Side-chain swaps in a nanobody against a DUF5675 protein

Target, a DUF5675 domain-containing protein from Bacteroidota: MELELTRTVKTNTSTIGELKINGVFECFILEDRDRGLKQSMTISELTELKVRTRTAIPSGRYEIVISFSQRFQKMLPLLLNVPAFEGIRIHPGNTDADTEGCLLPGKNKAPDMVTNSRVAFKTLFEKIQVAMQREKLFITIS

Starting nanobody, numbered sequentially rather than by an antibody scheme: EVQLVESGGGLVQAGGSLRLSCVASGIGANLDIMAWYRQPPGNERDWVATIYATFTYYADSVKGRFTVSRDNAKNTLYLQMNSLEPEDTATYYCWDQWDEIWGQGTLVTVSS

The predicted pose of the binder on its target:
């Protein structure tokens, strides 16, 4: 399963993108501010650009797994091997204050936020769970 | 719709054991991620254990004493509780993460 996140609306506070699954639009994704981080950068380069808790993860391609989150005390999607970041998950949340580098799905978008995040997350998580029984999942962020 | 029914609760002396069961039923149930929570009297609901595929996860307070397992043929989730302490007294709830459905709960009382 290939997830494609295209970052389309960028502000000084947040980033909103469009998530597609196998080329078909699924939902919007809210992230922290895009500061131009790329997966190909060194850890030193990433650390100089990163503002803790207020920076979108580097653009690139990441494997997704389902794992237990101590923060949320439940199973959530996790992006593997995100350089300079740990614990980057897809989870519900409507505003940039909820992100801390994570990806927040929403049915609709508004300035610096998404709406109906719990509904969008549930639909997305169902598709991730079904697909993980049969194949590896990857997200490409650009 | 998914329905969850817990059973096996009761009164047990400290140091004793109980096995809780949670039977899941319903059309279209996705039971890949299941959990046990508990609500002590007068307190909020606390996480106890989670099972996903062959992976199990435990709260620190129960690790080494409780074991979560399941029988997929019977759509049944189990919680084996050993070395019970009075602090384990609570209503125990089964939870289906996918559907966000709770069971009705089963009361466990541990006497000293």

All structures and effects described here are model predictions, untested by experiment.

Round 1. Y57V/W95N is strongly disfavored by the calculation relative to the starting design, which remains the incumbent. Binder Y57 in CDR2 lies against target F68 and M75, and W95 in CDR3 against target K74. The variant has no reliable pose. Shrinking two aromatic side chains probably removes useful packing, but their separate costs are unknown.

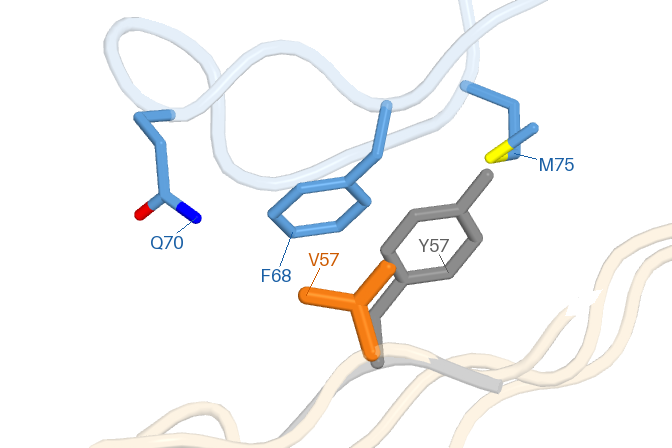
Y57V overlaid on the earlier pose, with the old side chain gray, the new one orange, and target F68, Q70 and M75 blue. Throughout, dashed lines are the polar contacts of just the one model drawn; the text counts only contacts that most of the models share.

Round 2. Q97L is predicted to bind much more weakly. In CDR3, Q97 rests against target K74 and M75 and hydrogen-bonds to the M75 backbone. Leucine is similar in size, but its side chain cannot make that bond, which may be why the model finds no convincing placement.

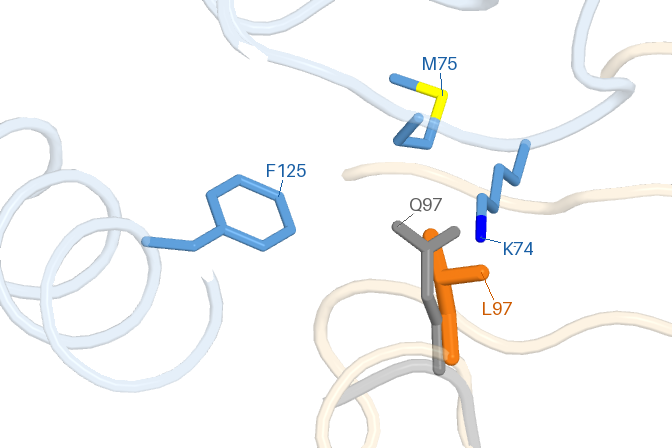
Q97L overlaid on the earlier pose, beside target K74, M75 and F125.

Round 3. I33R/E100F is computed to be highly unfavorable. I33 in CDR1 contacts the hydrophobic target residues M75 and F125, while E100 in CDR3 forms a salt bridge with target R118. The variant's pose is uncertain. Adding charge at a nonpolar patch and deleting an ion pair are both plausible causes.

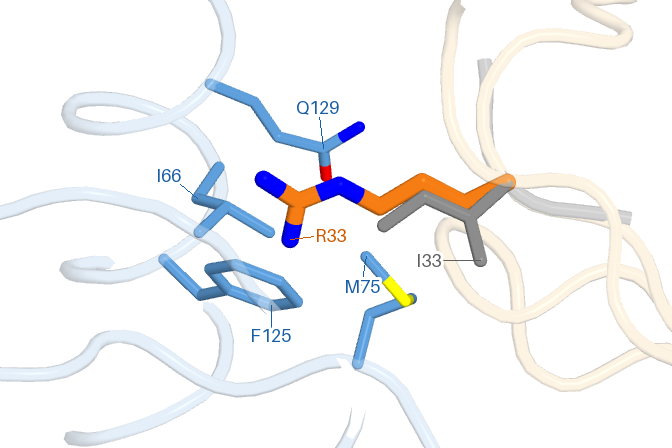
I33R overlaid on the earlier pose, among target I66, M75, F125 and Q129.

Round 4. The calculation disfavors N30F. N30 in CDR1 only grazes target Q129, yet with phenylalanine there the complex is no longer modelled confidently. Little contact is available to lose, so the bulky ring may itself be a poor match for this polar edge.

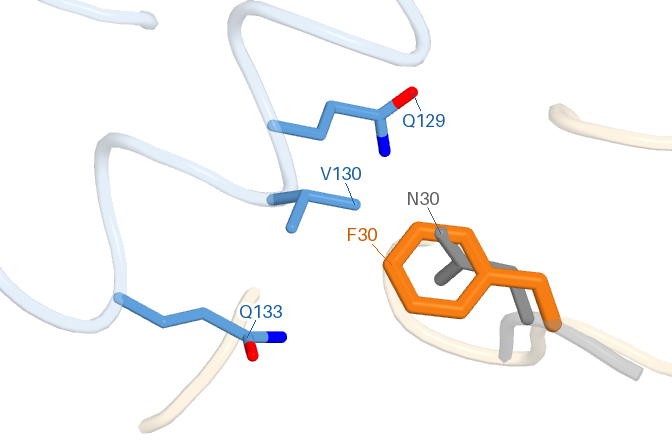
N30F near target Q129, V130 and Q133.

Round 5. Y57M/Q97W is predicted to bind far more weakly. It removes the binder ring that meets target F68 and M75, along with the amide that bonds to the M75 backbone, and no dependable pose emerges. Round 2 suggests that losing the glutamine could be enough, although methionine's share is unresolved.

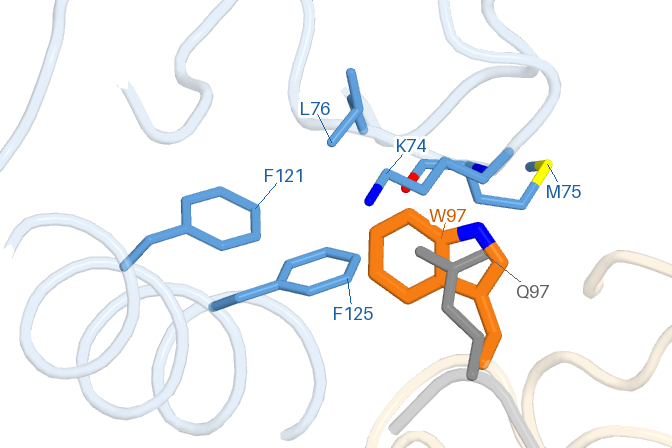
Q97W overlaid on the earlier pose, with target K74, M75, L76, F121 and F125.

Round 6. N30F/I33V is strongly disfavored. Phenylalanine again replaces the asparagine near target Q129, and valine shortens the side chain that meets target M75 and F125. The pair fares worse than N30F alone, but without a trustworthy pose the contacts cannot say why.

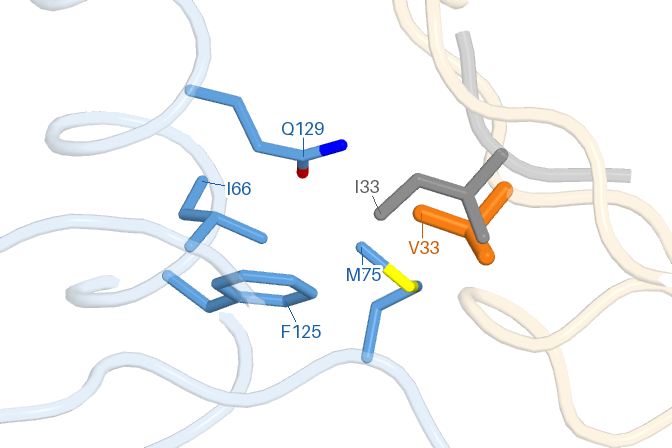
The I33V swap of this pair, with target I66, M75, F125 and Q129.

Round 7. I33V alone is computed to be about neutral, and the incumbent stays. Valine keeps target M75 but no longer reaches F125. Elsewhere, binder T50 loses its contact with target M75, while binder D99 gains a salt bridge to target K122, perhaps in compensation. The large penalty in round 6 therefore seems to require N30F.

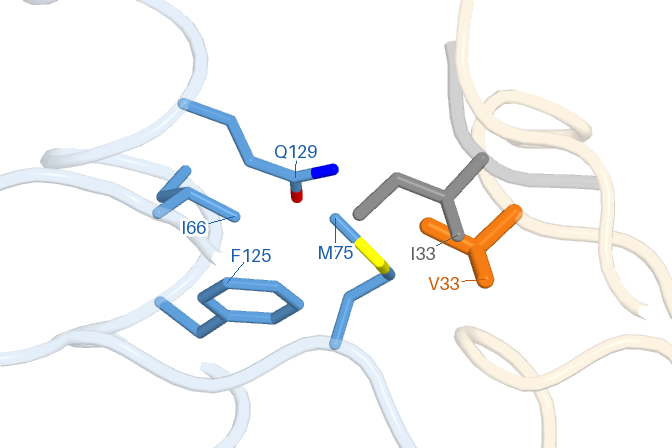
I33V alone, with target I66, M75, F125 and Q129.

Round 8. Much weaker binding is predicted for Q97D/E100Q. The variant cannot be placed with confidence. Aspartate is shorter than Q97 and lacks its hydrogen-bond donor, which may break the link to the target M75 backbone. Glutamine keeps the shape of E100 but lacks the charge that pairs with target R118. Either loss could matter.

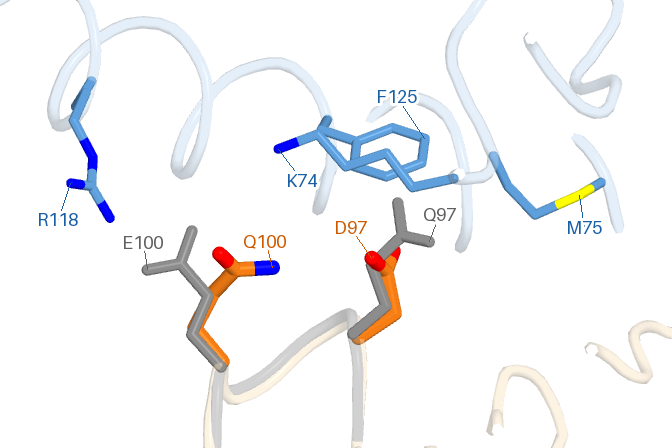
Q97D/E100Q overlaid on the earlier pose, with target K74, M75, R118 and F125.

Round 9. N30H/D32L leaves predicted binding essentially unchanged and is not kept. In CDR1, H30 makes no lasting contact, and L32 trades the aspartate's hydrogen bond to target Q133 for glancing contacts with target Q129 and Q133. That bond appears dispensable, at least in this pairing.

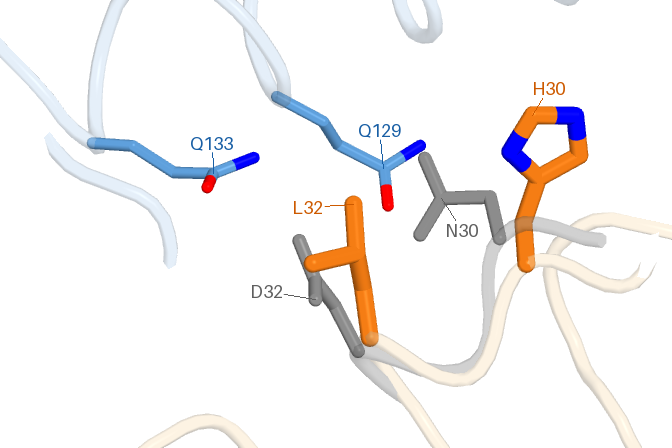
N30H/D32L beside target Q129 and Q133.

Round 10. N30T/T50R is heavily disfavored by the calculation. T50 in CDR2 sits against target F68 and M75, whereas binder N30 only brushes target Q129. No reliable pose results. A long, charged arginine may crowd the hydrophobic patch, though the two swaps are not tested apart.

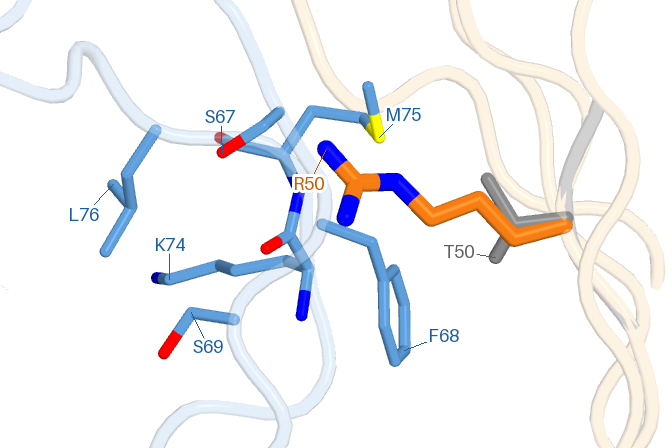
T50R overlaid on the earlier pose, with target S67, F68, S69, K74, M75 and L76.

Round 11. D32E/E100Q is computed to be very unfavorable. It lengthens the acid that bonds to target Q133 and neutralizes the partner of target R118, leaving the pose in doubt. Since binder position 32 tolerates leucine in round 9, the missing salt bridge is the likelier cause, but this remains an inference.

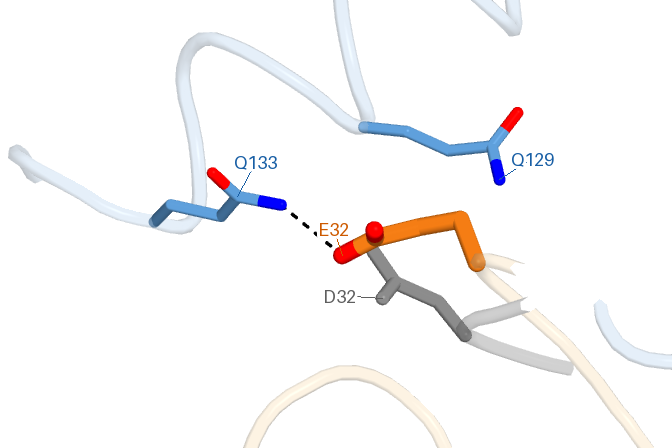
D32E near target Q129 and Q133.

Round 12. L31I/D99Q is favored by the calculation and becomes the incumbent. Binder position 31 in CDR1 has no persistent target contact before or after, and position 99 in CDR3 only skims target K122 with either side chain. The contacts do not explain the gain or show which swap supplies it.

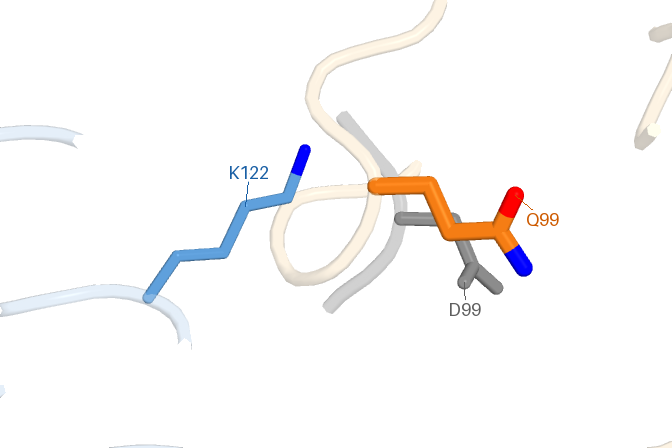
D99Q beside target K122.

Round 13. Y52F/Y57F is predicted to bind more tightly, and both swaps are carried forward. Each CDR2 ring loses its hydroxyl. F52 keeps target I66 and exchanges M75 for Q129, while F57 keeps target M75 but leaves F68. Binder A53 now meets target Q133, and binder F55 meets target M132 and Q133. Meanwhile, binder W47 and T50 lose target Q73 and F68, respectively. The less polar rings may together let the loop settle toward the target helix.

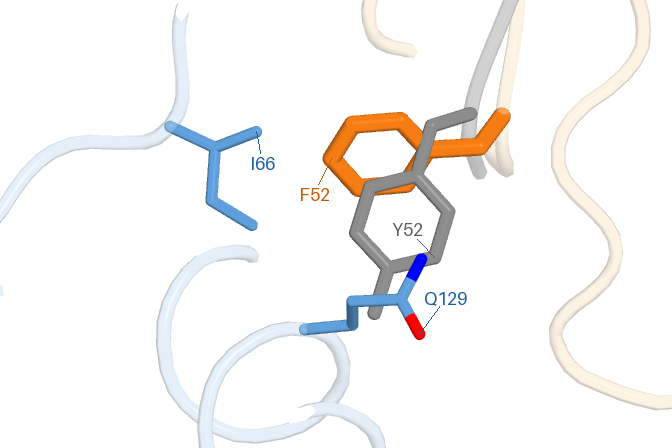
Y52F with the old binder overlaid on the new pose, beside target I66 and Q129.

Round 14. D32S is computed to be favorable and joins the incumbent. By now D32 has no stable target contact, and serine makes none either. The differences lie elsewhere: binder W98 gains packing and a hydrogen bond with target Q129, which binder F52 gives up. A smaller, neutral residue may help indirectly by allowing this rearrangement.

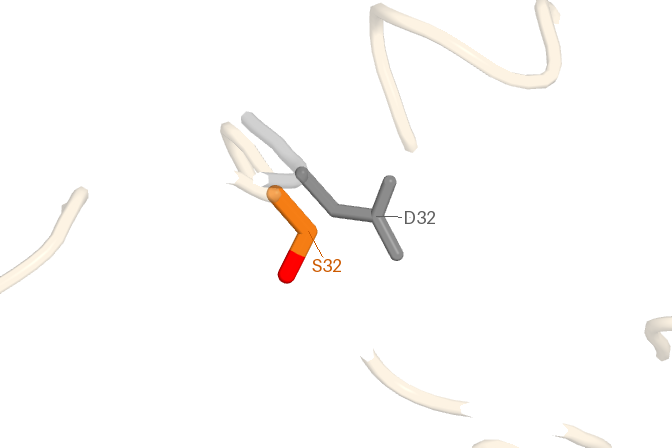
D32S, with no target residue near enough to be drawn.

Round 15. I33L/W98T is predicted to bind more weakly than the incumbent. Leucine retains the isoleucine's contacts with target M75, F125 and Q129. W98 in CDR3 spans target K122, F125, E126 and Q129, but threonine reaches only E126 and loses the hydrogen bond. Binder F55 also leaves target M132 and Q133, while binder F52 regains target Q129. The missing indole is the likelier cause, though it is not isolated.

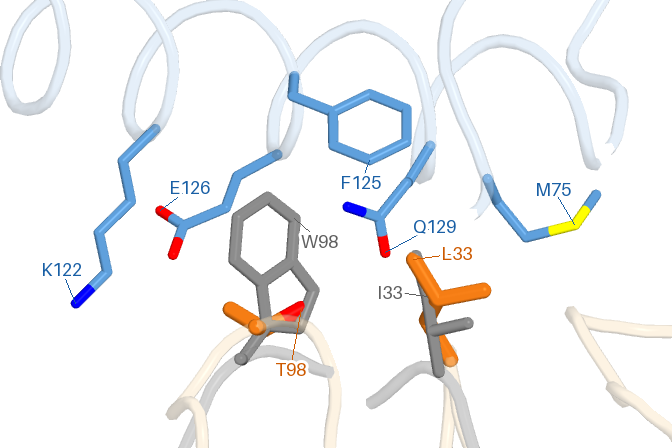
I33L/W98T with target M75, K122, F125, E126 and Q129.

Round 16. The calculation disfavors F57Y/W98T. Binder position 57 contacts target M75 with either ring, but T98 manages only a faint touch on target Q129, which binder F52 again picks up. Lost coverage of the helix probably contributes, and a cost from the restored hydroxyl cannot be excluded.

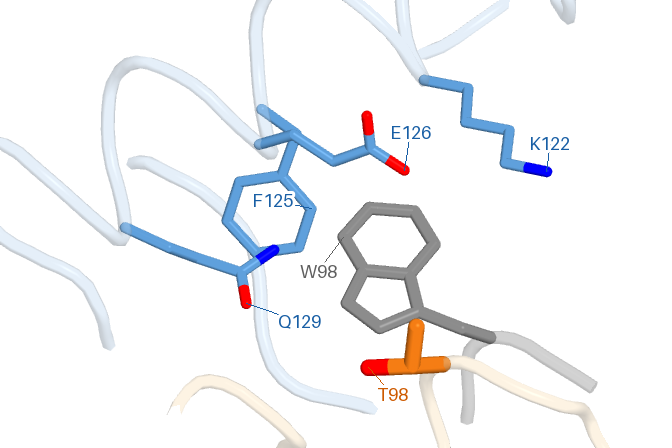
W98T with target K122, F125, E126 and Q129.

Round 17. W98F is computed to be strongly unfavorable, so the incumbent stands. Phenylalanine keeps target K122 and E126 but loses F125 and Q129, including the hydrogen bond, and binder F52 returns to target Q129. Tryptophan's broad ring and NH donor seem to matter beyond aromatic character alone. The contacts do not explain why this fares worse than the threonine pairs.

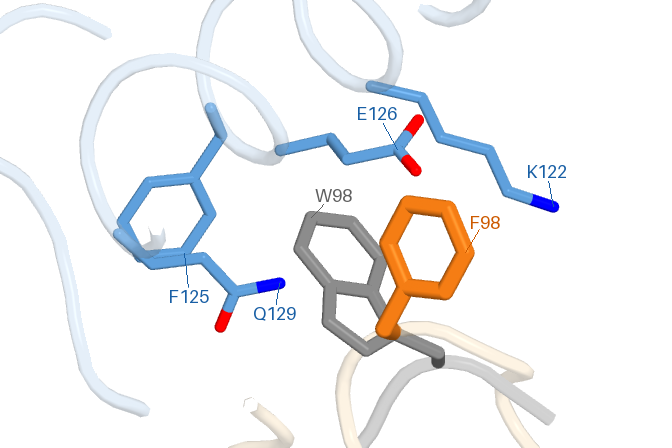
W98F with target K122, F125, E126 and Q129.

The best design is the incumbent from round 14, carrying L31I/D32S/Y52F/Y57F/D99Q. It has a confidently modelled interface and is predicted to bind far more tightly than the start.

Final nanobody: EVQLVESGGGLVQAGGSLRLSCVASGIGANISIMAWYRQPPGNERDWVATIFATFTFYADSVKGRFTVSRDNAKNTLYLQMNSLEPEDTATYYCWDQWQEIWGQGTLVTVSS

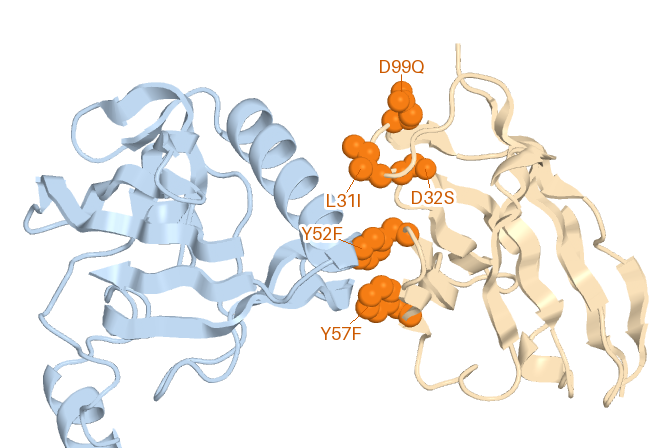
The final complex, with the target pale blue, the binder pale orange, and side chains that differ from the start as orange spheres.

On the target's strands, the predictions favor uncharged packing around I66, F68 and M75, supplied by binder I33, W47, T50, F52 and F57. Phenylalanines at 52 and 57 are preferred to tyrosines as a pair, and valine alone is tolerated at 33. Polar contacts border this patch: binder Q97 bonds to the backbone of target M75, and framework Y37, never varied, to that of target Q73. Binder W95 rests on target K74.

Along the target's helix, the predictions favor tryptophan at binder 98, covering target K122, F125, E126 and Q129, and an acid at binder 100, facing target R118. Binder A53 and F55 extend the interface toward target M132 and Q133, and the backbone of binder I31 bonds to target Q129. Serine at binder 32 and the I31/Q99 pair are also favored, despite little direct side-chain contact.

The clearest swaps to avoid, each disfavored alone, are Q97L, W98F and N30F. The predictions also count against arginine at binder 33 or 50, nonaromatic residues at 57 or 95, and loss of charge at 100, although that evidence comes only from paired swaps.